# Shaping a nanobody against the TipAS antibiotic-recognition domain

The target, from a TipAS antibiotic-recognition domain-containing protein of Bacillota: MNDTAMEAQSFNEDMVHFLQEGLSVNTPQVLDRVKEHLSFLESKGHPSTPQDFLNQTEFFITDDYHRNMLEQQQVGYSYYLNKVASNYLSNQ

The starting binder, a nanobody (VHH): QVQLQESGGGLVQPGGSLRLSCAASGDISSFLAMGWYRQSPGKQRELVATIVRVLFTMHVYSVKGRFTISRENAKNAWYLQMNSLKPEDTGVYYCHAIDEDRRDSWGQGTQVTVSS

Co-folded model of the target and the binder:
């Protein structure tokens, strides 16, 4: 869907921006954006738990191709996203 | 492990369009990632576009604004719409999937040639 692709692009851009601004993974604005993203996915019939999100970010770290795609956007992004996912899960 | 088959490659002029298709031999709804890679002459294979499970969205990283990845779960297929093609897009395009057990499958590749 175009709506789902646009929201995913917006999520990705927001997370990269947070990293560029130096926001910590515990910043409420960062965690709220993750909640908004997962809630959006659920509203589109694609339930994604905090554990699912963490598992996906772990895949991004371990798969060279996907890790490199994320790192080309911003150095450190794949690892930042993984730490955000871990902290998000811990706060549930 | 599913079998993957690409189609839709060919020869096209600069500025032209192609639509690549990847057909899977089984259900794709639970795959962790579905993507398109390319290998240009003299270069290493690179990820062009991917759909990942948690985001359930398309991401086109290396060809921003020109290529679009999409999928049809009902047909066990995903696609790469390639617009505004340039000679540097020439290469062999592979579809690739990673299932929920993290086993990967590769297609055999389809040639895309953009000739000036």
């Amino acid at each position: 869907m175009n709506d789902t692709a646009m929201e995913a692009q917006s999520f990705n851009e927001d997370m990269v921006h947070f990293l560029q601004e130096g926001l910590s993974v515990n910043t409420p604005q960062v965690l709220d954006r993750v909640k908004e993203h997962l809630s959006f996915l659920e509203s589109k019939g694609h339930p994604s738990t905090p554990q699912d999100f963490l598992n996906q970010t772990e895949f991004f770290i371990t798969d060279d191709y996907h890790r490199n795609m994320l790192e080309q956007q911003q150095v450190g992004y794949s690892y930042y996203l993984n730490k955000v996912a871990s902290n998000y899960l811990s706060n549930q | 492990q599913v079998q993957l088959q690409e189609s839709g490659g060919g020869l096209v002029q600069p500025g032209g369009s192609l639509r690549l298709s990847c057909a899977a031999s089984g259900d794709i709804s639970s795959f962790l990632a579905m993507g398109w890679y390319r290998q240009s002459p003299g270069k290493q294979r690179e990820l062009v576009a991917t759909i990942v499970r948690v985001l359930f969205t398309m991401h086109v990283y290396s060809v921003k604004g020109r290529f679009t990845i999409s999928r049809e779960n009902a047909k066990n297929a995903w696609y790469l719409q390639m617009n505004s093609l340039k000679p540097e897009d020439t290469g062999v395009y592979y579809c690739h999937a990673i299932d929920e057990d993290r086993r990967d499958s590769w297609g055999q590749g389809t040639q895309v040639t953009v000739s000036s």

The site is mostly helical. It includes the target's aromatic F11, F53, F59, F60 and Y65, nonpolar M69 and L70, polar N12, H37, Q56 and H66, acidic D52 and E58, and a loop bearing H46 and P47. Numbering is sequential along each chain and follows no antibody scheme.

All structures and binding outcomes here are computed predictions, not measurements. Each design mutates the binder's parent sequence, meaning the best one so far, and is compared with it.

## 1. A33V

What happens when A33V enlarges a small CDR1 side chain?

Predicted affinity is about unchanged, so A33 stays. Alanine only grazes target F59 and H66, whereas valine rests against F59. The fuller contact brings no clear benefit.

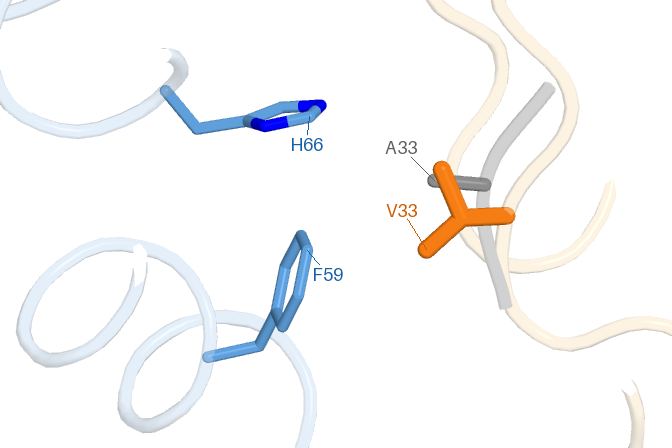
A33V near target F59 and H66, with the old side chain gray, the new one orange and target residues blue. The close-ups each come from a single predicted structure, whose polar contacts are dashed; some don't hold up in repeat predictions, and the text doesn't count them.

## 2. S30R/I98V

How does the binder fare with S30R/I98V, spanning CDR1 and CDR3?

It scores above the parent sequence, and both mutations carry forward. Binder S30 has no stable contact, while R30 just reaches target D52, whose negative charge suits arginine. V98 lies against target F59, as isoleucine does.

Elsewhere, binder L32 gains contact with target F59 and a backbone hydrogen bond to Q56, and binder R53 bonds to the backbone of target P47. These adjustments may explain the gain, but neither mutation can be credited alone.

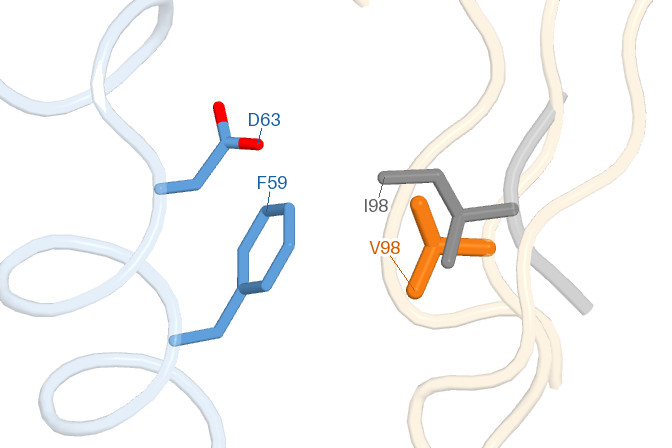
I98V with target F59 and D63.

## 3. L55G

What follows when L55G removes a side chain from CDR2?

Predicted affinity increases greatly, and G55 joins the parent sequence. Leucine contacts target F11, F53 and F60, while glycine only brushes target A8. Losing hydrophobic contacts does not itself explain a gain. Glycine may relieve crowding or allow a backbone shape that seats the rest of the loop better.

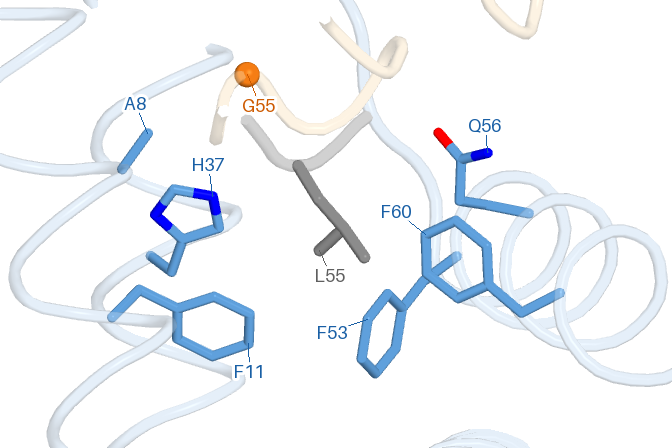
L55G among target A8, F11, H37, F53, Q56 and F60.

## 4. V54L

What does V54L do by lengthening the neighboring side chain?

This design scores far above the parent sequence and replaces it. Binder position 54 keeps its backbone hydrogen bonds to target H37 and Q56 and its packing against F53 and Q56, but leucine also reaches target F60. It probably fills this aromatic recess more completely.

Binder R30 and R53 also settle against target P47, and the hydrogen bond from R53 moves from the backbone of target P47 to that of D52.

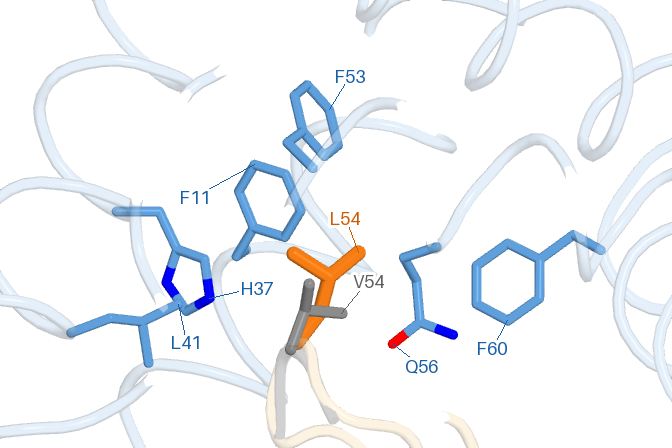
V54L among target F11, H37, L41, F53, Q56 and F60.

## 5. M58V

How does M58V, a shorter and branched residue in CDR2, compare?

Predicted affinity decreases sharply, and M58 is retained. Methionine spans target M69 and L70, while valine meets only M69. Binder A33 and R53 also lose contacts, although binder V52 gains one with target Q56. This nonpolar patch seems to need methionine's reach.

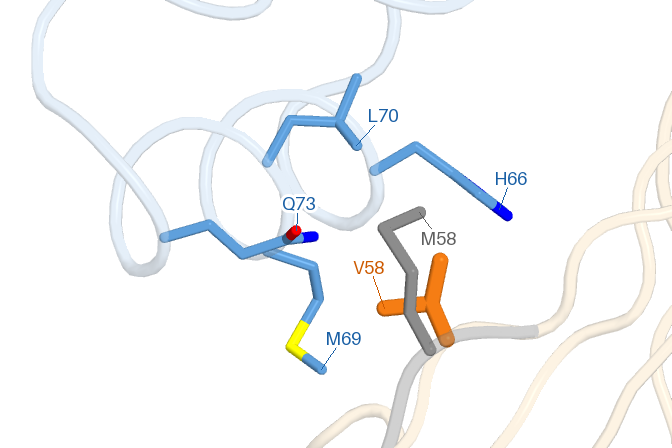
M58V with target H66, M69, L70 and Q73.

## 6. G55P/T57V

What is the effect of G55P/T57V in CDR2?

The pair scores far below the parent sequence and is dropped. Proline skims target A8 much as glycine does, and valine loses threonine's faint contact with target Q9. Binder R30 and R53 come away from target P47, while CDR3 gains contacts with target N55 and F59.

Proline restricts the backbone, so a need for flexibility at position 55 would fit both this result and design 3. However, T57V could also be responsible.

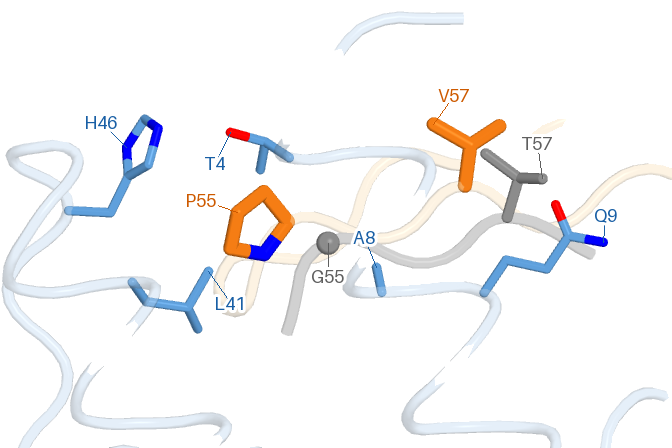
G55P/T57V with target T4, A8, Q9, L41 and H46.

## 7. L32Q

What happens when L32Q makes a CDR1 side chain polar?

The design is roughly level with the parent sequence, which keeps L32. Glutamine preserves the packing against target F59 and the backbone hydrogen bond to target Q56, and adds another bond to Q56. Meanwhile, binder R30 and R53 lose their packing against target P47, so gains and losses may cancel.

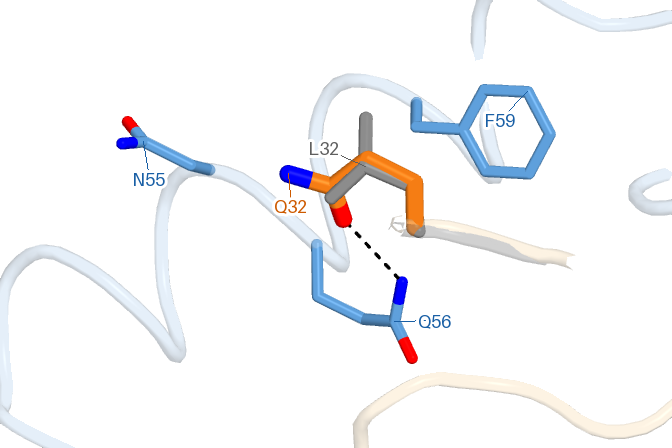
L32Q beside target N55, Q56 and F59.

## 8. V52T

How does CDR2 respond when V52T exchanges a methyl group for a hydroxyl?

There is a large decrease in predicted affinity, so V52 remains. Both residues touch target F60, but a hydroxyl is costly to bury against a phenyl ring without a hydrogen-bond partner, which may be the problem here. Binder A33 also loses target H66, and binder R30 and R53 no longer rest on target P47. A new contact between binder F56 and target F11 does not compensate.

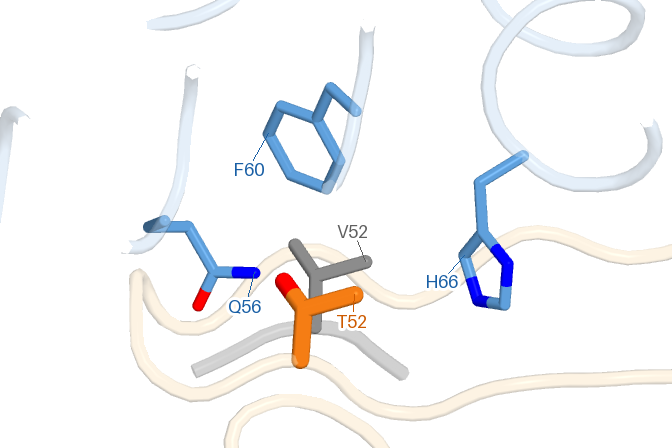
V52T with target Q56, F60 and H66.

## 9. F56Y

What comes of adding a hydroxyl to a CDR2 ring through F56Y?

The design scores far below the parent sequence and is set aside. Binder F56, which touches target H46 in the starting complex, by now lies among target A8, Q9, N12, F60 and L70. Tyrosine keeps A8 and N12 and hydrogen-bonds to N12, but loses Q9, F60 and L70. Accommodating the hydroxyl probably draws the ring away from its hydrophobic partners.

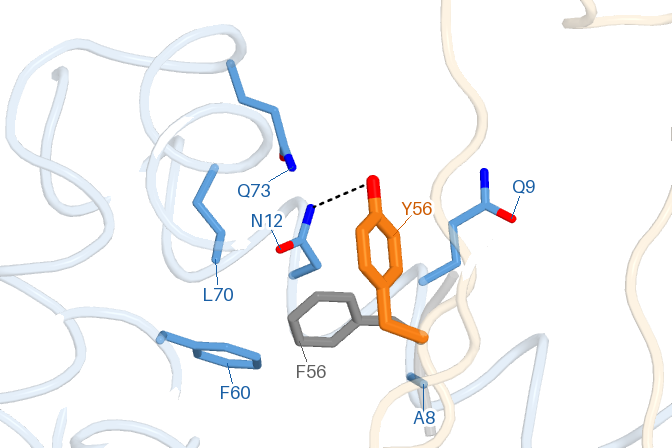
F56Y among target A8, Q9, N12, F60, L70 and Q73.

## 10. F56M/T57S

Where does F56M/T57S stand, with two smaller CDR2 residues?

Predicted affinity decreases, and neither mutation is kept. Methionine holds target A8, N12 and F60 but misses Q9 and L70, and serine gives up threonine's slight touch on target Q9. A flexible chain plausibly fills the space less well than a phenyl ring, though the two mutations' effects cannot be separated.

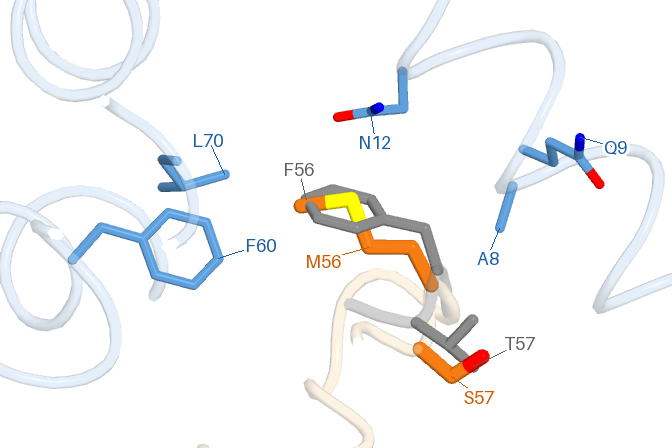
F56M/T57S with target A8, Q9, N12, F60 and L70.

## 11. R102W

What results when R102W trades a CDR3 charge for a large aromatic group?

Predicted affinity holds about steady, and R102 stays. Arginine lies against target E58 and forms a salt bridge with it. Tryptophan loses the bridge but covers target E58, F59 and T62 and hydrogen-bonds to N55, as does the backbone of binder E100. The two arrangements appear to be of similar value.

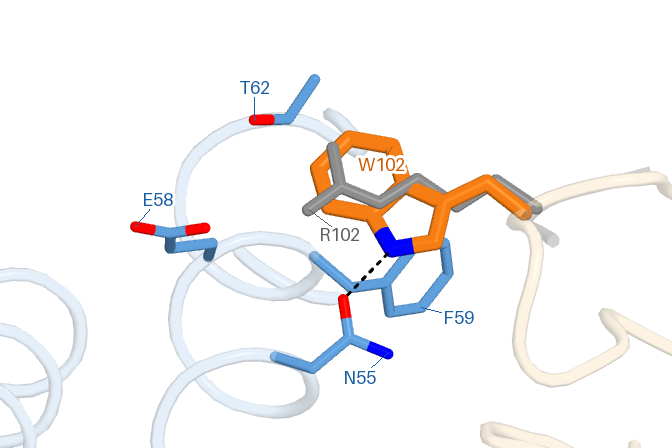
R102W beside target N55, E58, F59 and T62.

## 12. V52I

What does one extra carbon do in V52I?

The design falls far below the parent sequence, which keeps valine. Isoleucine retains target F60 and adds contact with Q56, yet binder R30 and R53 lose their packing against target P47, and the R53 hydrogen bond shifts from the backbone of target D52 to that of P47. The added bulk may displace the loop. Together with V52T, this suggests that both size and polarity matter here.

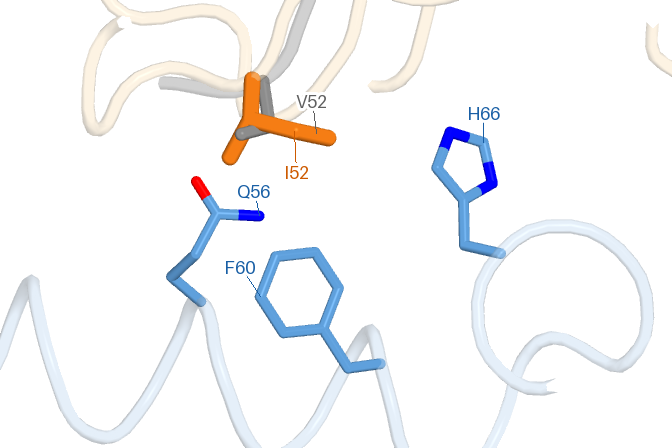
V52I with target Q56, F60 and H66.

## 13. A33T/T50S

How does A33T/T50S fare, changing two binder residues beside target H66?

Predicted affinity decreases greatly, and both mutations are discarded. Binder T33 keeps alanine's contacts with target F59 and H66 and adds a hydrogen bond to H66. Binder S50 touches and bonds to that histidine just as threonine does. With further contacts gained by binder R45 and M58, the contact pattern does not explain the loss.

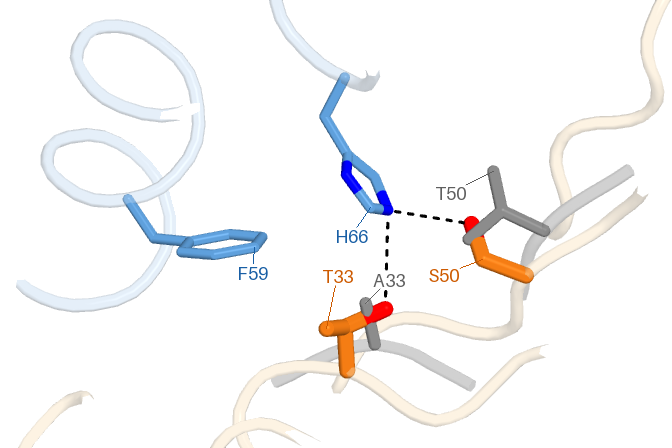
A33T/T50S beside target F59 and H66.

## 14. R53K/R102W

What happens when R53K/R102W replaces two arginines?

It scores about the same as the parent sequence, so both arginines remain. Lysine preserves the salt bridge to target D52 and the backbone hydrogen bond to Q56. It bonds to the backbone of target P47 instead of D52, and no longer packs against P47. Binder W102 repeats its contacts from design 11. Since R102W alone is neutral, lysine seems an adequate substitute at position 53.

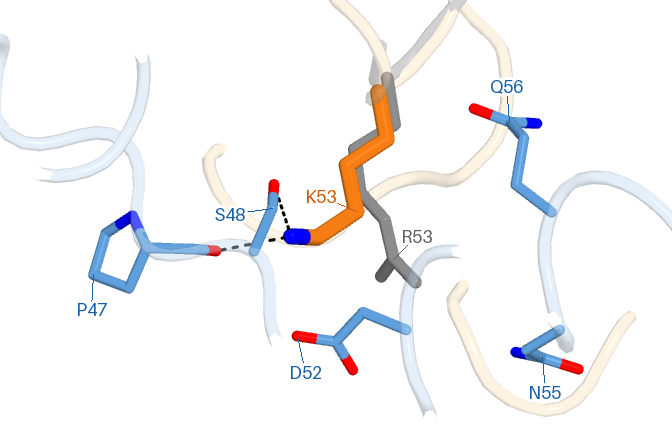
R53K with target P47, S48, D52, N55 and Q56.

## 15. L54I

What is the effect of moving a side-chain branch with L54I?

Predicted affinity decreases steeply, leaving L54 in place. Isoleucine has the same partners, with backbone hydrogen bonds to target H37 and Q56 and packing against F53, Q56 and F60. The visible differences lie nearby, where the contacts that binder R30 and R53 gain in design 4 disappear. Valine and isoleucine both branch next to the backbone and both trail leucine, which suggests that shape matters beyond simply reaching target F60.

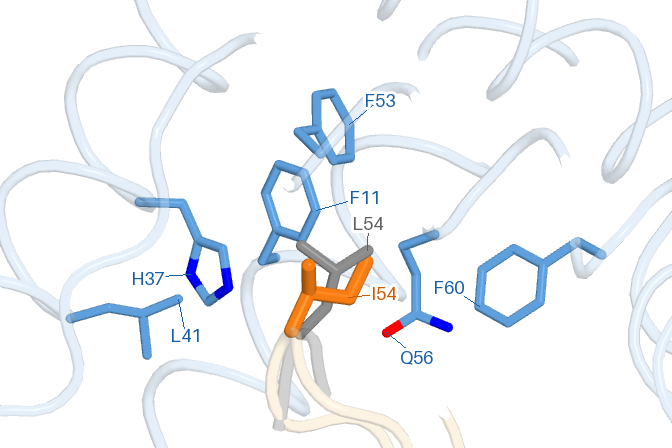
L54I among target F11, H37, L41, F53, Q56 and F60.

## 16. R30F/T50D

How does R30F/T50D compare, removing a positive charge and adding a negative one?

It scores far below the parent sequence and is not adopted. Binder F30 still meets target P47 but cannot form arginine's salt bridge with D52. Binder D50 keeps a hydrogen bond to target H66 but loses threonine's packing against it. Binder A33, Y37 and L47 also lose contact with target H66, Y65 and M69, respectively. The missing salt bridge, a partly buried acid, or both could account for the decrease.

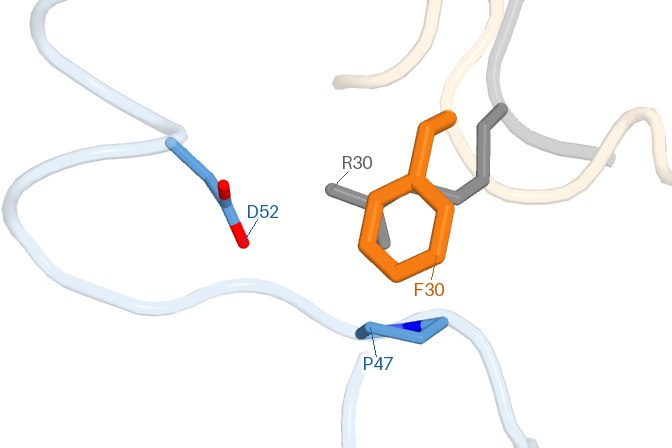
R30F beside target P47 and D52.

## What this target wants from a binder

The best design overall carries S30R/V54L/L55G/I98V. It scores far above the starting nanobody, and its interface is predicted with confidence.

Its sequence: QVQLQESGGGLVQPGGSLRLSCAASGDISRFLAMGWYRQSPGKQRELVATIVRLGFTMHVYSVKGRFTISRENAKNAWYLQMNSLKPEDTGVYYCHAVDEDRRDSWGQGTQVTVSS

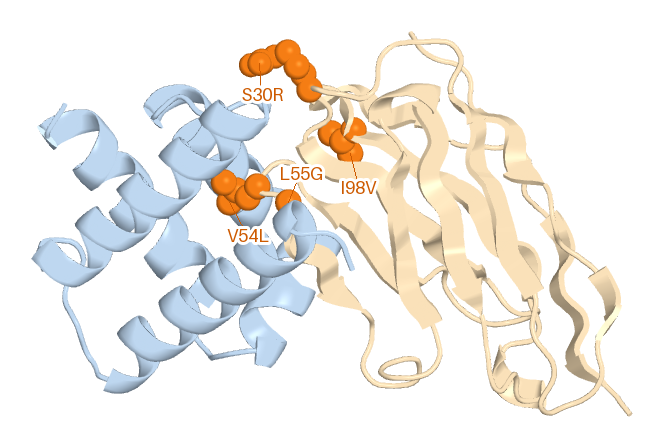
The whole final complex, with the target pale blue, the binder pale orange and side chains that differ from the start as orange spheres.

The predictions favor a closely fitted, nonpolar CDR2. Leucine at binder position 54 meets target F53 and F60, with glycine beside it at 55. Valine at 52 also meets F60, phenylalanine at 56 spans target A8, F60 and L70, and methionine at 58 reaches target M69 and L70.

Around this core, they favor positive charge facing target D52, from binder R30 and either arginine or lysine at 53. They also favor keeping binder A33 and T50 at target H66, although the evidence at positions 30 and 50 comes only from paired mutations. Binder L32 and V98 cover target F59, and framework Y37 and L47 cover target Y65. Glutamine at 32, valine at 33 and tryptophan at 102 are tolerated without clear gain.

For higher predicted affinity, avoid branching next to the backbone at binder positions 54 and 58, leucine and possibly proline at 55, hydroxyls at 52 and 56, and extra bulk at 52. In these models, an added contact or hydrogen bond counts for less than preserving the fit of CDR2.